# An antibody Fv against a plant ACT-like domain

The target, a plant bHLH transcription factor ACT-like domain-containing protein: MKEEESVGASASCNSSVADVQVKISGSNVIVRVISHKIVGQVSKIITVFERLSFEVLHLNISSMEDTVLYQFVVKIGLECQLSLEELAVGVQQTFCDQKMLTSTG

The starting Fv: VH: QVQLQESGAELMKPGASVKLSCKTSGYTFTNYDMEWLKQRPGHGLEWVGEIIIVLNVPKYNEKFKGRATFTADTSSNMAYMQLSSLTTEDSAIYYCARDHNGGVPAMDYWGQGTSVTVSS VL: DIVMTQSPSSLSVSAGEKVTLSCKSSQSLLNKYTGHNYLAWYQQKPGQAPKLLIYGASTRYSGVPDRFTGSGSGTDFTLTISSVQAEDLAVYYCQNSNPRLSTFGAGTKLELK

Co-folded model of the target and the binder:
Amino acid sequence: MKEEESVGASASCNSSVADVQVKISGSNVIVRVISHKIVGQVSKIITVFERLSFEVLHLNISSMEDTVLYQFVVKIGLECQLSLEELAVGVQQTFCDQKMLTSTG
Amino acid sequence: QVQLQESGAELMKPGASVKLSCKTSGYTFTNYDMEWLKQRPGHGLEWVGEIIIVLNVPKYNEKFKGRATFTADTSSNMAYMQLSSLTTEDSAIYYCARDHNGGVPAMDYWGQGTSVTVSS
Amino acid sequence: DIVMTQSPSSLSVSAGEKVTLSCKSSQSLLNKYTGHNYLAWYQQKPGQAPKLLIYGASTRYSGVPDRFTGSGSGTDFTLTISSVQAEDLAVYYCQNSNPRLSTFGAGTKLELK
Repeated sequence: MKEEESVGASASCNSSVADVQVKISGSNVIVRVISHKIVGQVSKIITVFERLSFEVLHLNISSMEDTVLYQFVVKIGLECQLSLEELAVGVQQTFCDQKMLTSTG
Repeated sequence: QVQLQESGAELMKPGASVKLSCKTSGYTFTNYDMEWLKQRPGHGLEWVGEIIIVLNVPKYNEKFKGRATFTADTSSNMAYMQLSSLTTEDSAIYYCARDHNGGVPAMDYWGQGTSVTVSS
Repeated sequence: DIVMTQSPSSLSVSAGEKVTLSCKSSQSLLNKYTGHNYLAWYQQKPGQAPKLLIYGASTRYSGVPDRFTGSGSGTDFTLTISSVQAEDLAVYYCQNSNPRLSTFGAGTKLELK
């Protein structure tokens, strides 16, 4: 019953600093992130995927002026228990230092 | 004044379980991941694993998988490591350490370490 | 697992001397997507927890003196102390900081003559 409802399933987690969208594609997940340019941000996102034992199969980075679109295709780990919503939150949390810098600065 | 305060020394028997705690302060707990490390006297450091705090997702070094359990309580800013089926090889100092969240992993703040002694 | 090999195992030097510590990994630590080397250096004094010196092979952590310099890429890394001071006497560890599985070298003990 649940299996076919997850085909094409997606989730979003948006904030003042980034919009995160995740979508199931077979055994893979497509992760789109739109934000302002932030030095080192792609490394933080990749680290989350690697800690979850996801394999980054493809990464496209597009920028226009001061906006960046990150588009990842990741292969899900065999024991992944995260919902799409939780994954979107985990990716959004990589922007936490932007919030901290703003509130302390 | 980031601080990681670990629980006190433990004297254990083989076969028992121990639960070590790491109390954090001076930073937003969910913004950083927590690492656990083992150091035997006169030996180097060994990575036990980590927990992604915001997701409550642990990852274990295969050597410890099935015996180590990481948990976190975000309401009290506490991380925990439980190690079961203890042997004398588990006698060591155990550290909790924070990953600095800089994109290239590294541990910038460490607890003072908890000594675990397992003897018959 | 990526094996980290440190040399020498111990080193005895006079104050003011330049020292170079070697760390080699069995596989490249260079991440192809980020261009960063996942290599960190730690200093551990007796009875203390390790302290972060260098991350990303060459980035000095905040508050670390300029005399500590990390260099190298891929599989060969060095930590250089340009003028050793008494407070630098410690064991130095290199770490493969790969988020999938982290491993450490056996350490290099630095002693003052």

The site is largely helical, with an adjoining strand and loops. In the starting complex, target Arg51 forms salt bridges with VH Asp33, VH Glu35, VH Glu50 and VH Asp99. CDR-H2 covers target Leu52 and the helix bearing Gly90, while CDR-L1 lies against target Ile46 and the strand at Val56.

Binder residues carry the prefix VH or VL, and unprefixed residues belong to the target. Numbering is sequential along each chain. None of these antibodies has been made or assayed, and both structures and outcomes are computed. Each trial edits the incumbent, the best design so far.

## Trial 1. VL His36Asn/Leu101Ser

Should VL His36Asn/Leu101Ser be adopted, the target is predicted to be held more tightly. In CDR-L1, VL His36 only grazes Ser43, whereas the smaller asparagine hydrogen-bonds to it. VL position 101 has no lasting target contact in either form. Elsewhere, VL Tyr38 gains a hydrogen bond to Glu50, the VH Thr30 backbone gains one to Gln93, and VH Pro105 settles against Thr47. The asparagine is the more obvious contributor, though the edits are not separated. Both enter the incumbent.

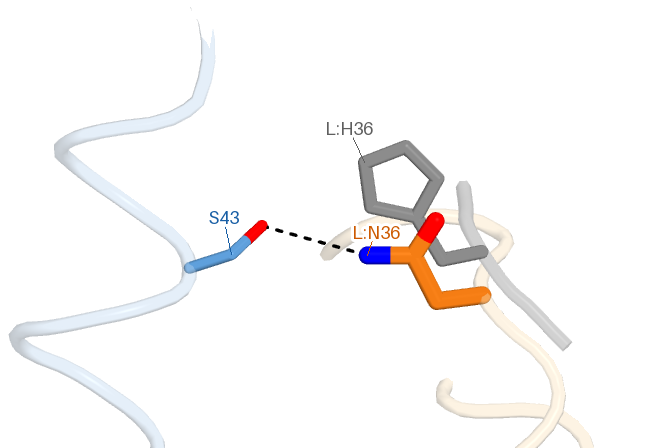
VL His36Asn beside Ser43, with the old side chain gray, the new one orange and the target blue. Each close-up shows one of several predicted models, with close polar atoms joined by dashes; the text goes by what most predictions agree on, which may be fewer bonds.

## Trial 2. VH Pro105Asp/VL Asn36His

VH Pro105Asp/VL Asn36His makes the modelled Fv bind far worse. No reliable pose emerges, so contacts cannot explain the result. The edits remove the proline resting on Thr47 and the amide bonded to Ser43, and an added carboxylate in CDR-H3 may also be costly to bury. The incumbent stays.

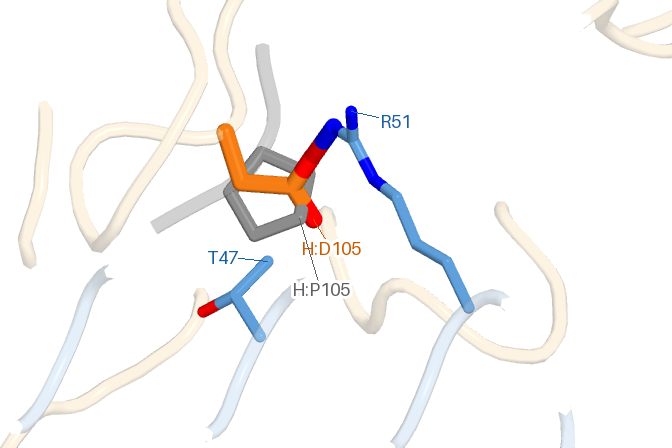
VH Pro105Asp with target Thr47 and Arg51.

## Trial 3. VH Ile52Leu/VL Asn31Gln

Introducing VH Ile52Leu/VL Asn31Gln is expected to raise binding. VH Leu52 lies against target Arg51 and Leu52, as the isoleucine does. VL Gln31 preserves the hydrogen bond to Glu50 and adds packing against Ile46, plausibly because its extra methylene extends its reach. Nearby, VL Tyr33 gains a bond to the Leu57 backbone. Both edits are carried forward.

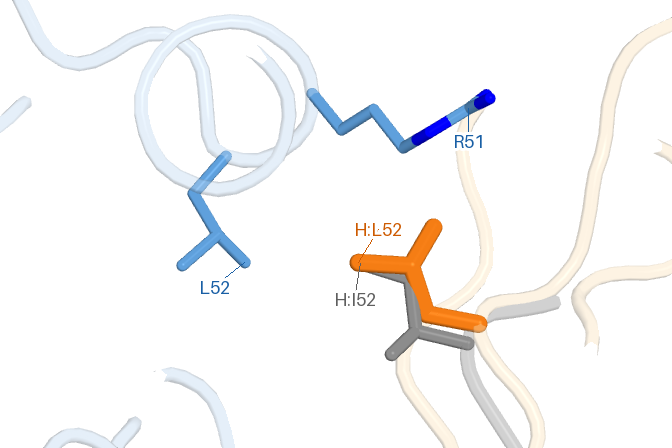
VH Ile52Leu with target Arg51 and Leu52.

## Trial 4. VL Tyr33Phe/Tyr38Phe

What VL Tyr33Phe/Tyr38Phe does is reduce predicted binding sharply. VL Phe33 still covers Ile46, Val56 and Leu59, but cannot hydrogen-bond to the backbone of Val56 and Leu57. VL Phe38 loses the bond to Glu50 and only skims the surface. The pose moves, and VL Gln31 also releases Glu50. Since only two hydroxyls are removed, one or both evidently help to position the light chain. The tyrosines are retained.

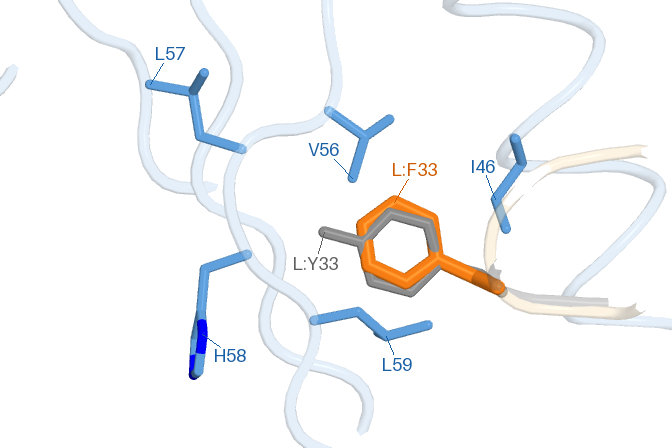
VL Tyr33Phe with target Ile46 and the strand from Val56 to Leu59.

## Trial 5. VH Gly102Asn/VL Pro99Arg

VH Gly102Asn/VL Pro99Arg is classed by prediction as affinity-reducing. VH position 102 remains in marginal contact with Lys44. In CDR-L3, VL Pro99 fits against Thr47, Glu50 and Arg51; the arginine keeps only the last contact and brings two positive charges together. VH Lys59 also loosens its hold on Arg51. Repulsion is a likely cause, and neither edit is kept.

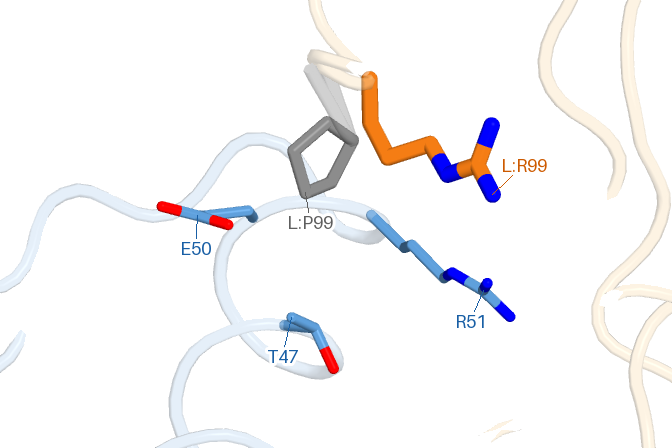
VL Pro99Arg with target Thr47, Glu50 and Arg51.

## Trial 6. VH Leu55Gln/Val57Phe

Should VH Leu55Gln/Val57Phe be adopted, the target is expected to be held far more weakly. VH Leu55 rests on Leu52 and Gly90, while glutamine merely brushes Gly90 and Gln93. At VH position 57, phenylalanine trades the valine's contact with Leu82 for one with Leu52. A polar amide seems a poor match for this nonpolar patch, though the bulky ring may share the cost. The incumbent stands.

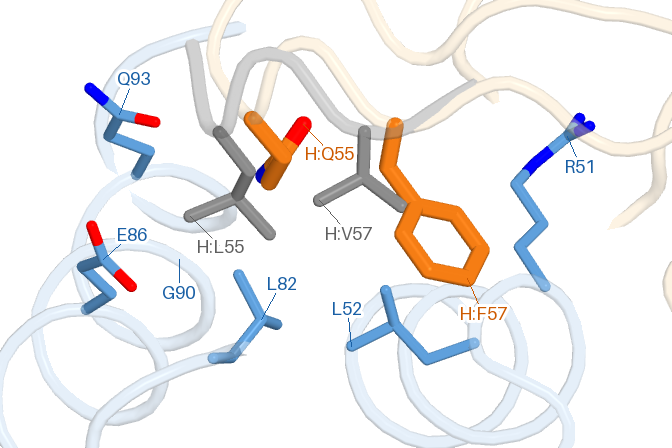
VH Leu55Gln/Val57Phe with target Leu52, Leu82, Gly90 and Gln93.

## Trial 7. VH Glu50Lys/Leu52Met

VH Glu50Lys/Leu52Met makes the modelled Fv bind worse. The charge reversal removes a salt bridge to Arg51, and the bridge from VH Glu35 disappears too. VH Met52 keeps the leucine's contacts and reaches Val48, while VH Asn101 gains a bond to Arg51. These additions apparently cannot make up for a cation in the acidic pocket, and both edits are dropped.

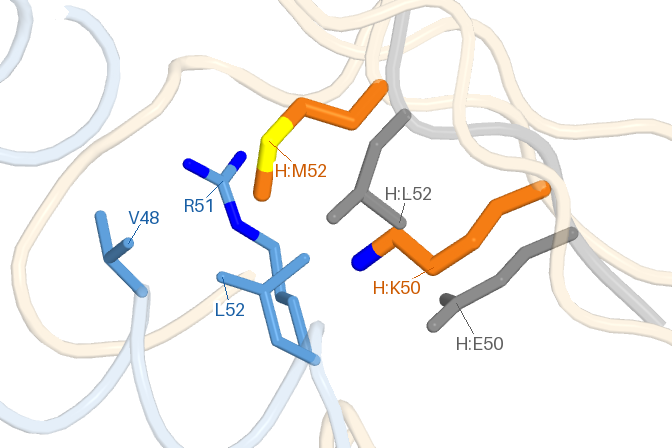
VH Glu50Lys/Leu52Met with target Val48, Arg51 and Leu52.

## Trial 8. VH Asp33Thr/Asn101Gly

Introducing VH Asp33Thr/Asn101Gly is predicted to raise binding. VH Thr33 replaces a salt bridge to Arg51 with a hydrogen bond and packing, while VH position 101 stays peripheral. CDR-H1 now engages Gln98 through the VH Asn31 backbone and VH Tyr32, although VH Leu52 slips off Arg51 and VL Pro99 off Thr47.

With other carboxylates already around Arg51, the aspartate's charge may be dispensable, and glycine may leave room for the target's loop. The two effects cannot be told apart here. Both edits join the incumbent.

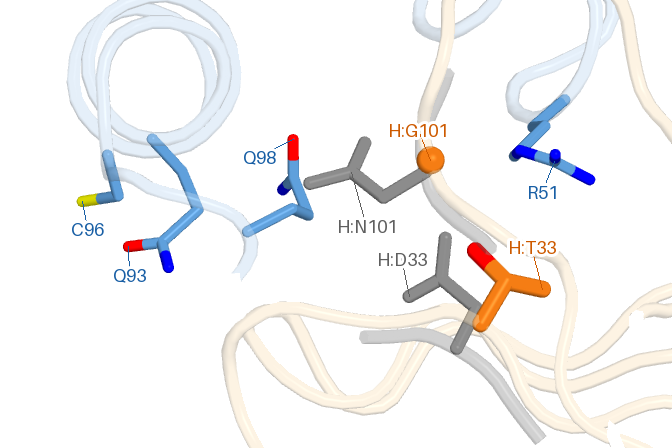
VH Asp33Thr/Asn101Gly with target Arg51, Gln93, Cys96 and Gln98.

## Trial 9. VH Thr33Trp/Glu50Ser

The effect of VH Thr33Trp/Glu50Ser is to reduce computed binding. Tryptophan lies against Arg51 without the threonine's hydrogen bond, and serine offers a hydrogen bond in place of the glutamate's salt bridge and packing. The CDR-H1 contacts with Gln98 vanish. Lost charge pairing and added bulk could each contribute, and the incumbent is unchanged.

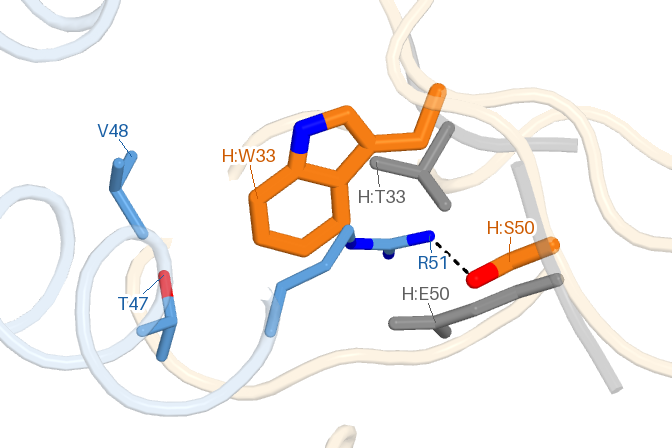
VH Thr33Trp/Glu50Ser with target Thr47, Val48 and Arg51.

## Trial 10. VH Lys59Glu/VL Ser62Trp

For VH Lys59Glu/VL Ser62Trp, the prediction is reduced affinity. VH Lys59 lies along Arg51 and donates hydrogen bonds to the backbone of Glu50 and Arg51. Glutamate cannot donate to carbonyls and hardly meets the target, which probably explains the decline. VL Trp62 reaches target Leu101, where the serine only grazes Thr102, and VL Arg100 exchanges its bond to the Phe54 backbone for one to Ser53. Neither edit is kept.

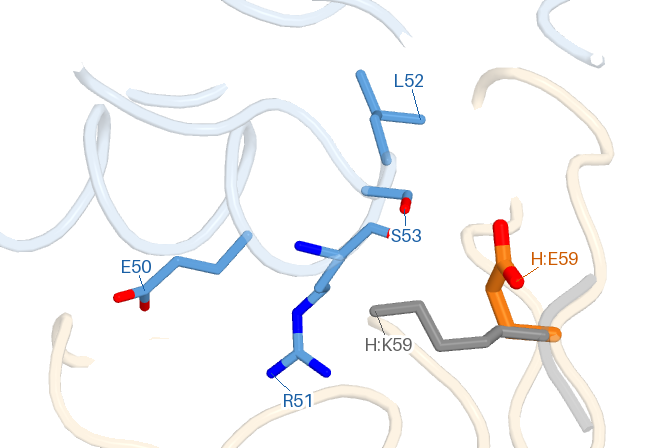
VH Lys59Glu with target Glu50, Arg51, Leu52 and Ser53.

## Trial 11. VH Leu55Gly/VL Arg100Tyr

Should VH Leu55Gly/VL Arg100Tyr be adopted, the predicted hold on the target is much weaker. In the incumbent, VH Leu55 spans Leu52, Leu82, Glu86 and Gly90, and glycine gives up nearly all of this. VL Tyr100 preserves the arginine's contact with Glu50 and its bond to the Phe54 backbone, and adds Ser53. The missing leucine is thus the likelier cause, although VL Tyr33 also loses its bond to Val56. The incumbent remains.

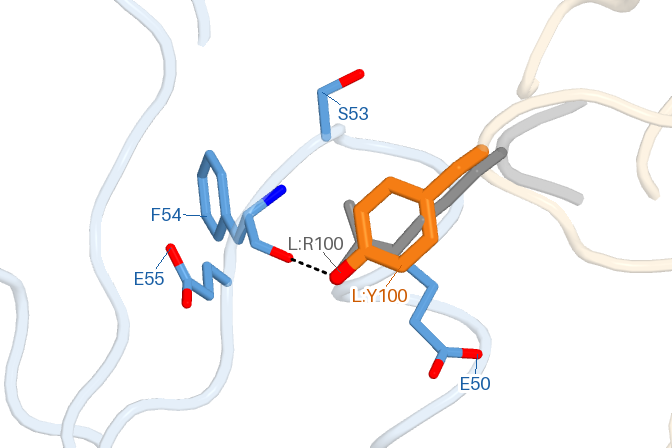
VL Arg100Tyr with target Glu50, Ser53, Phe54 and Glu55.

## Trial 12. VH Gly101Ala/VL Tyr38Ile

With VH Gly101Ala/VL Tyr38Ile, the Fv is expected to bind worse. Isoleucine keeps neither the tyrosine's hydrogen bond to Glu50 nor its packing. In an altered pose, the VH Ala101 backbone bonds to Arg51 and VL Arg100 forms a salt bridge with Glu50, but VH Thr33 loses its bond to Arg51 and CDR-H1 releases Gln98. Either edit could drive the rearrangement, and both are set aside.

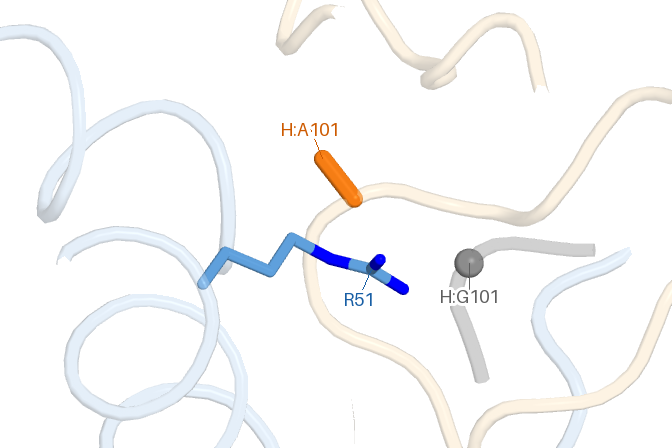
VH Gly101Ala near target Arg51, with the old binder superposed on the new pose.

## Trial 13. VH Leu55Thr/VL Thr34Val

Introducing VH Leu55Thr/VL Thr34Val lowers predicted binding. VH Thr55 loses Leu52 and Leu82 and only skirts Glu86 and Gly90, again suggesting that this patch needs a longer nonpolar side chain. At VL position 34, packing moves from Ser43 to Val42. Hydrogen bonds also change partners, with VH Lys59 turning from the target backbone to Ser53 and VL Gln31 from Glu50 to Ser43. The incumbent stays.

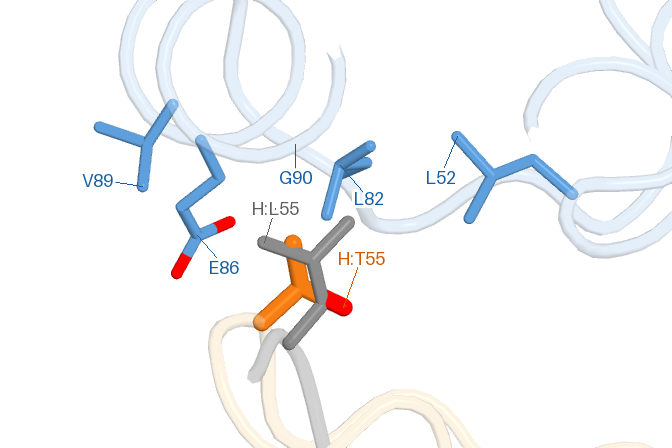
VH Leu55Thr with target Leu52, Leu82, Glu86, Val89 and Gly90.

## Trial 14. VH Thr33Trp/VL Tyr38Asn

What VH Thr33Trp/VL Tyr38Asn does is reduce modelled binding. Tryptophan forfeits the hydrogen bond to Arg51 and extends onto target Leu52, which VH Leu52 and VH Leu55 no longer contact. The indole may be crowding its neighbours. VL Asn38, though polar, appears too short to reach Glu50 as tyrosine does. Neither edit is adopted.

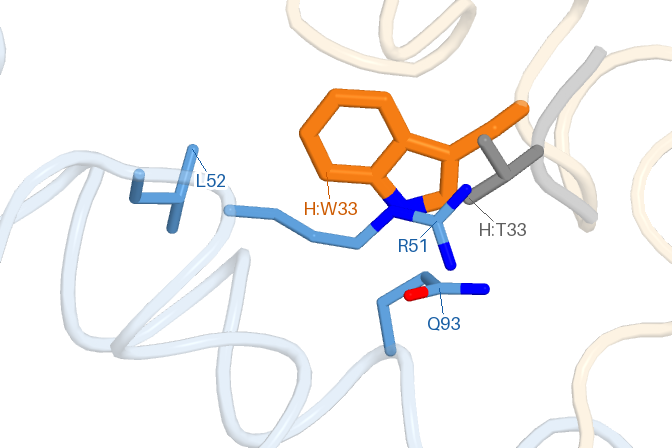
VH Thr33Trp with target Arg51, Leu52 and Gln93.

## Trial 15. VH Thr33Asp/VL Thr34Tyr

VH Thr33Asp/VL Thr34Tyr is computed to be strongly affinity-reducing. Aspartate restores the salt bridge to Arg51, and tyrosine adds Val42 to the existing contact with Ser43, so the local contacts do not explain the drop. The cost may lie farther away, where VH Asn31 loses its bond to Gln98, VH Val57 leaves Leu52 and VH Lys59 releases the Glu50 backbone. The incumbent stands.

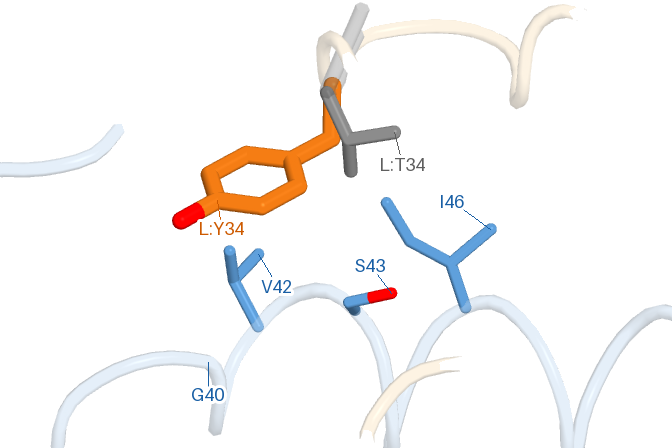
VL Thr34Tyr with target Gly40, Val42, Ser43 and Ile46.

## Trial 16. VH Asn31Asp/Thr33Asp

Should VH Asn31Asp/Thr33Asp be adopted, the target is predicted to be held more weakly. VH Asp33 regains the salt bridge to Arg51 but lacks the threonine's packing. VH Asn31 bonds to Asp97 and Gln98, whereas VH Asp31 meets Gln93 and Cys96, and VH Tyr32 loses Gln98. Repulsion from Asp97 may play a part, though neither edit is tested alone. Both are discarded.

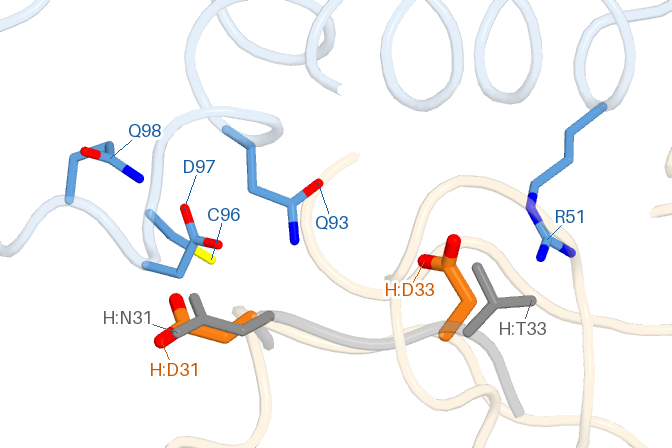
VH Asn31Asp/Thr33Asp with target Arg51, Gln93, Cys96, Asp97 and Gln98.

## The final design

The best design is the incumbent from trial 8, carrying VH Asp33Thr/Ile52Leu/Asn101Gly and VL Asn31Gln/His36Asn/Leu101Ser. It is predicted to bind far better than the starting Fv, and its interface is modelled with confidence.

Its sequence: VH: QVQLQESGAELMKPGASVKLSCKTSGYTFTNYTMEWLKQRPGHGLEWVGEILIVLNVPKYNEKFKGRATFTADTSSNMAYMQLSSLTTEDSAIYYCARDHGGGVPAMDYWGQGTSVTVSS VL: DIVMTQSPSSLSVSAGEKVTLSCKSSQSLLQKYTGNNYLAWYQQKPGQAPKLLIYGASTRYSGVPDRFTGSGSGTDFTLTISSVQAEDLAVYYCQNSNPRSSTFGAGTKLELK

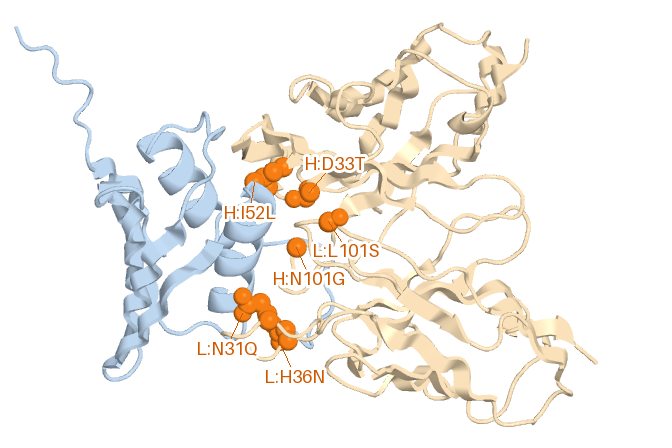
The final complex, with the target pale blue, the Fv pale orange and side chains that differ from the start as orange spheres.

## What the target wants from a binder

Because every trial pairs two edits, preferences at single positions are inferences. Around Arg51, the predictions favor salt bridges from VH Glu35, VH Glu50 and VH Asp99, with a small neutral hydrogen-bonding residue, VH Thr33, alongside. That threonine, together with VH Gly101, accompanies CDR-H1 contact with the loop at Gln98. VH Lys59 supplies a donor for the target's backbone carbonyls, and the patch formed by Leu52, Leu82 and Gly90 suits the aliphatic bulk of VH Leu55.

On the light chain, the predictions favor side chains that both pack and hydrogen-bond: VL Tyr33 at the strand, VL Tyr38 at Glu50, and VL Gln31 between Ile46 and Glu50. The compact amide of VL Asn36 suits Ser43.

They disfavor new positive charge beside Arg51, an acid at VH position 59, tryptophan or aspartate at VH position 33, small or polar residues at VH position 55, and loss of the contacting tyrosine hydroxyls or CDR3 prolines. An added contact or salt bridge is best judged by what happens to the contacts around it.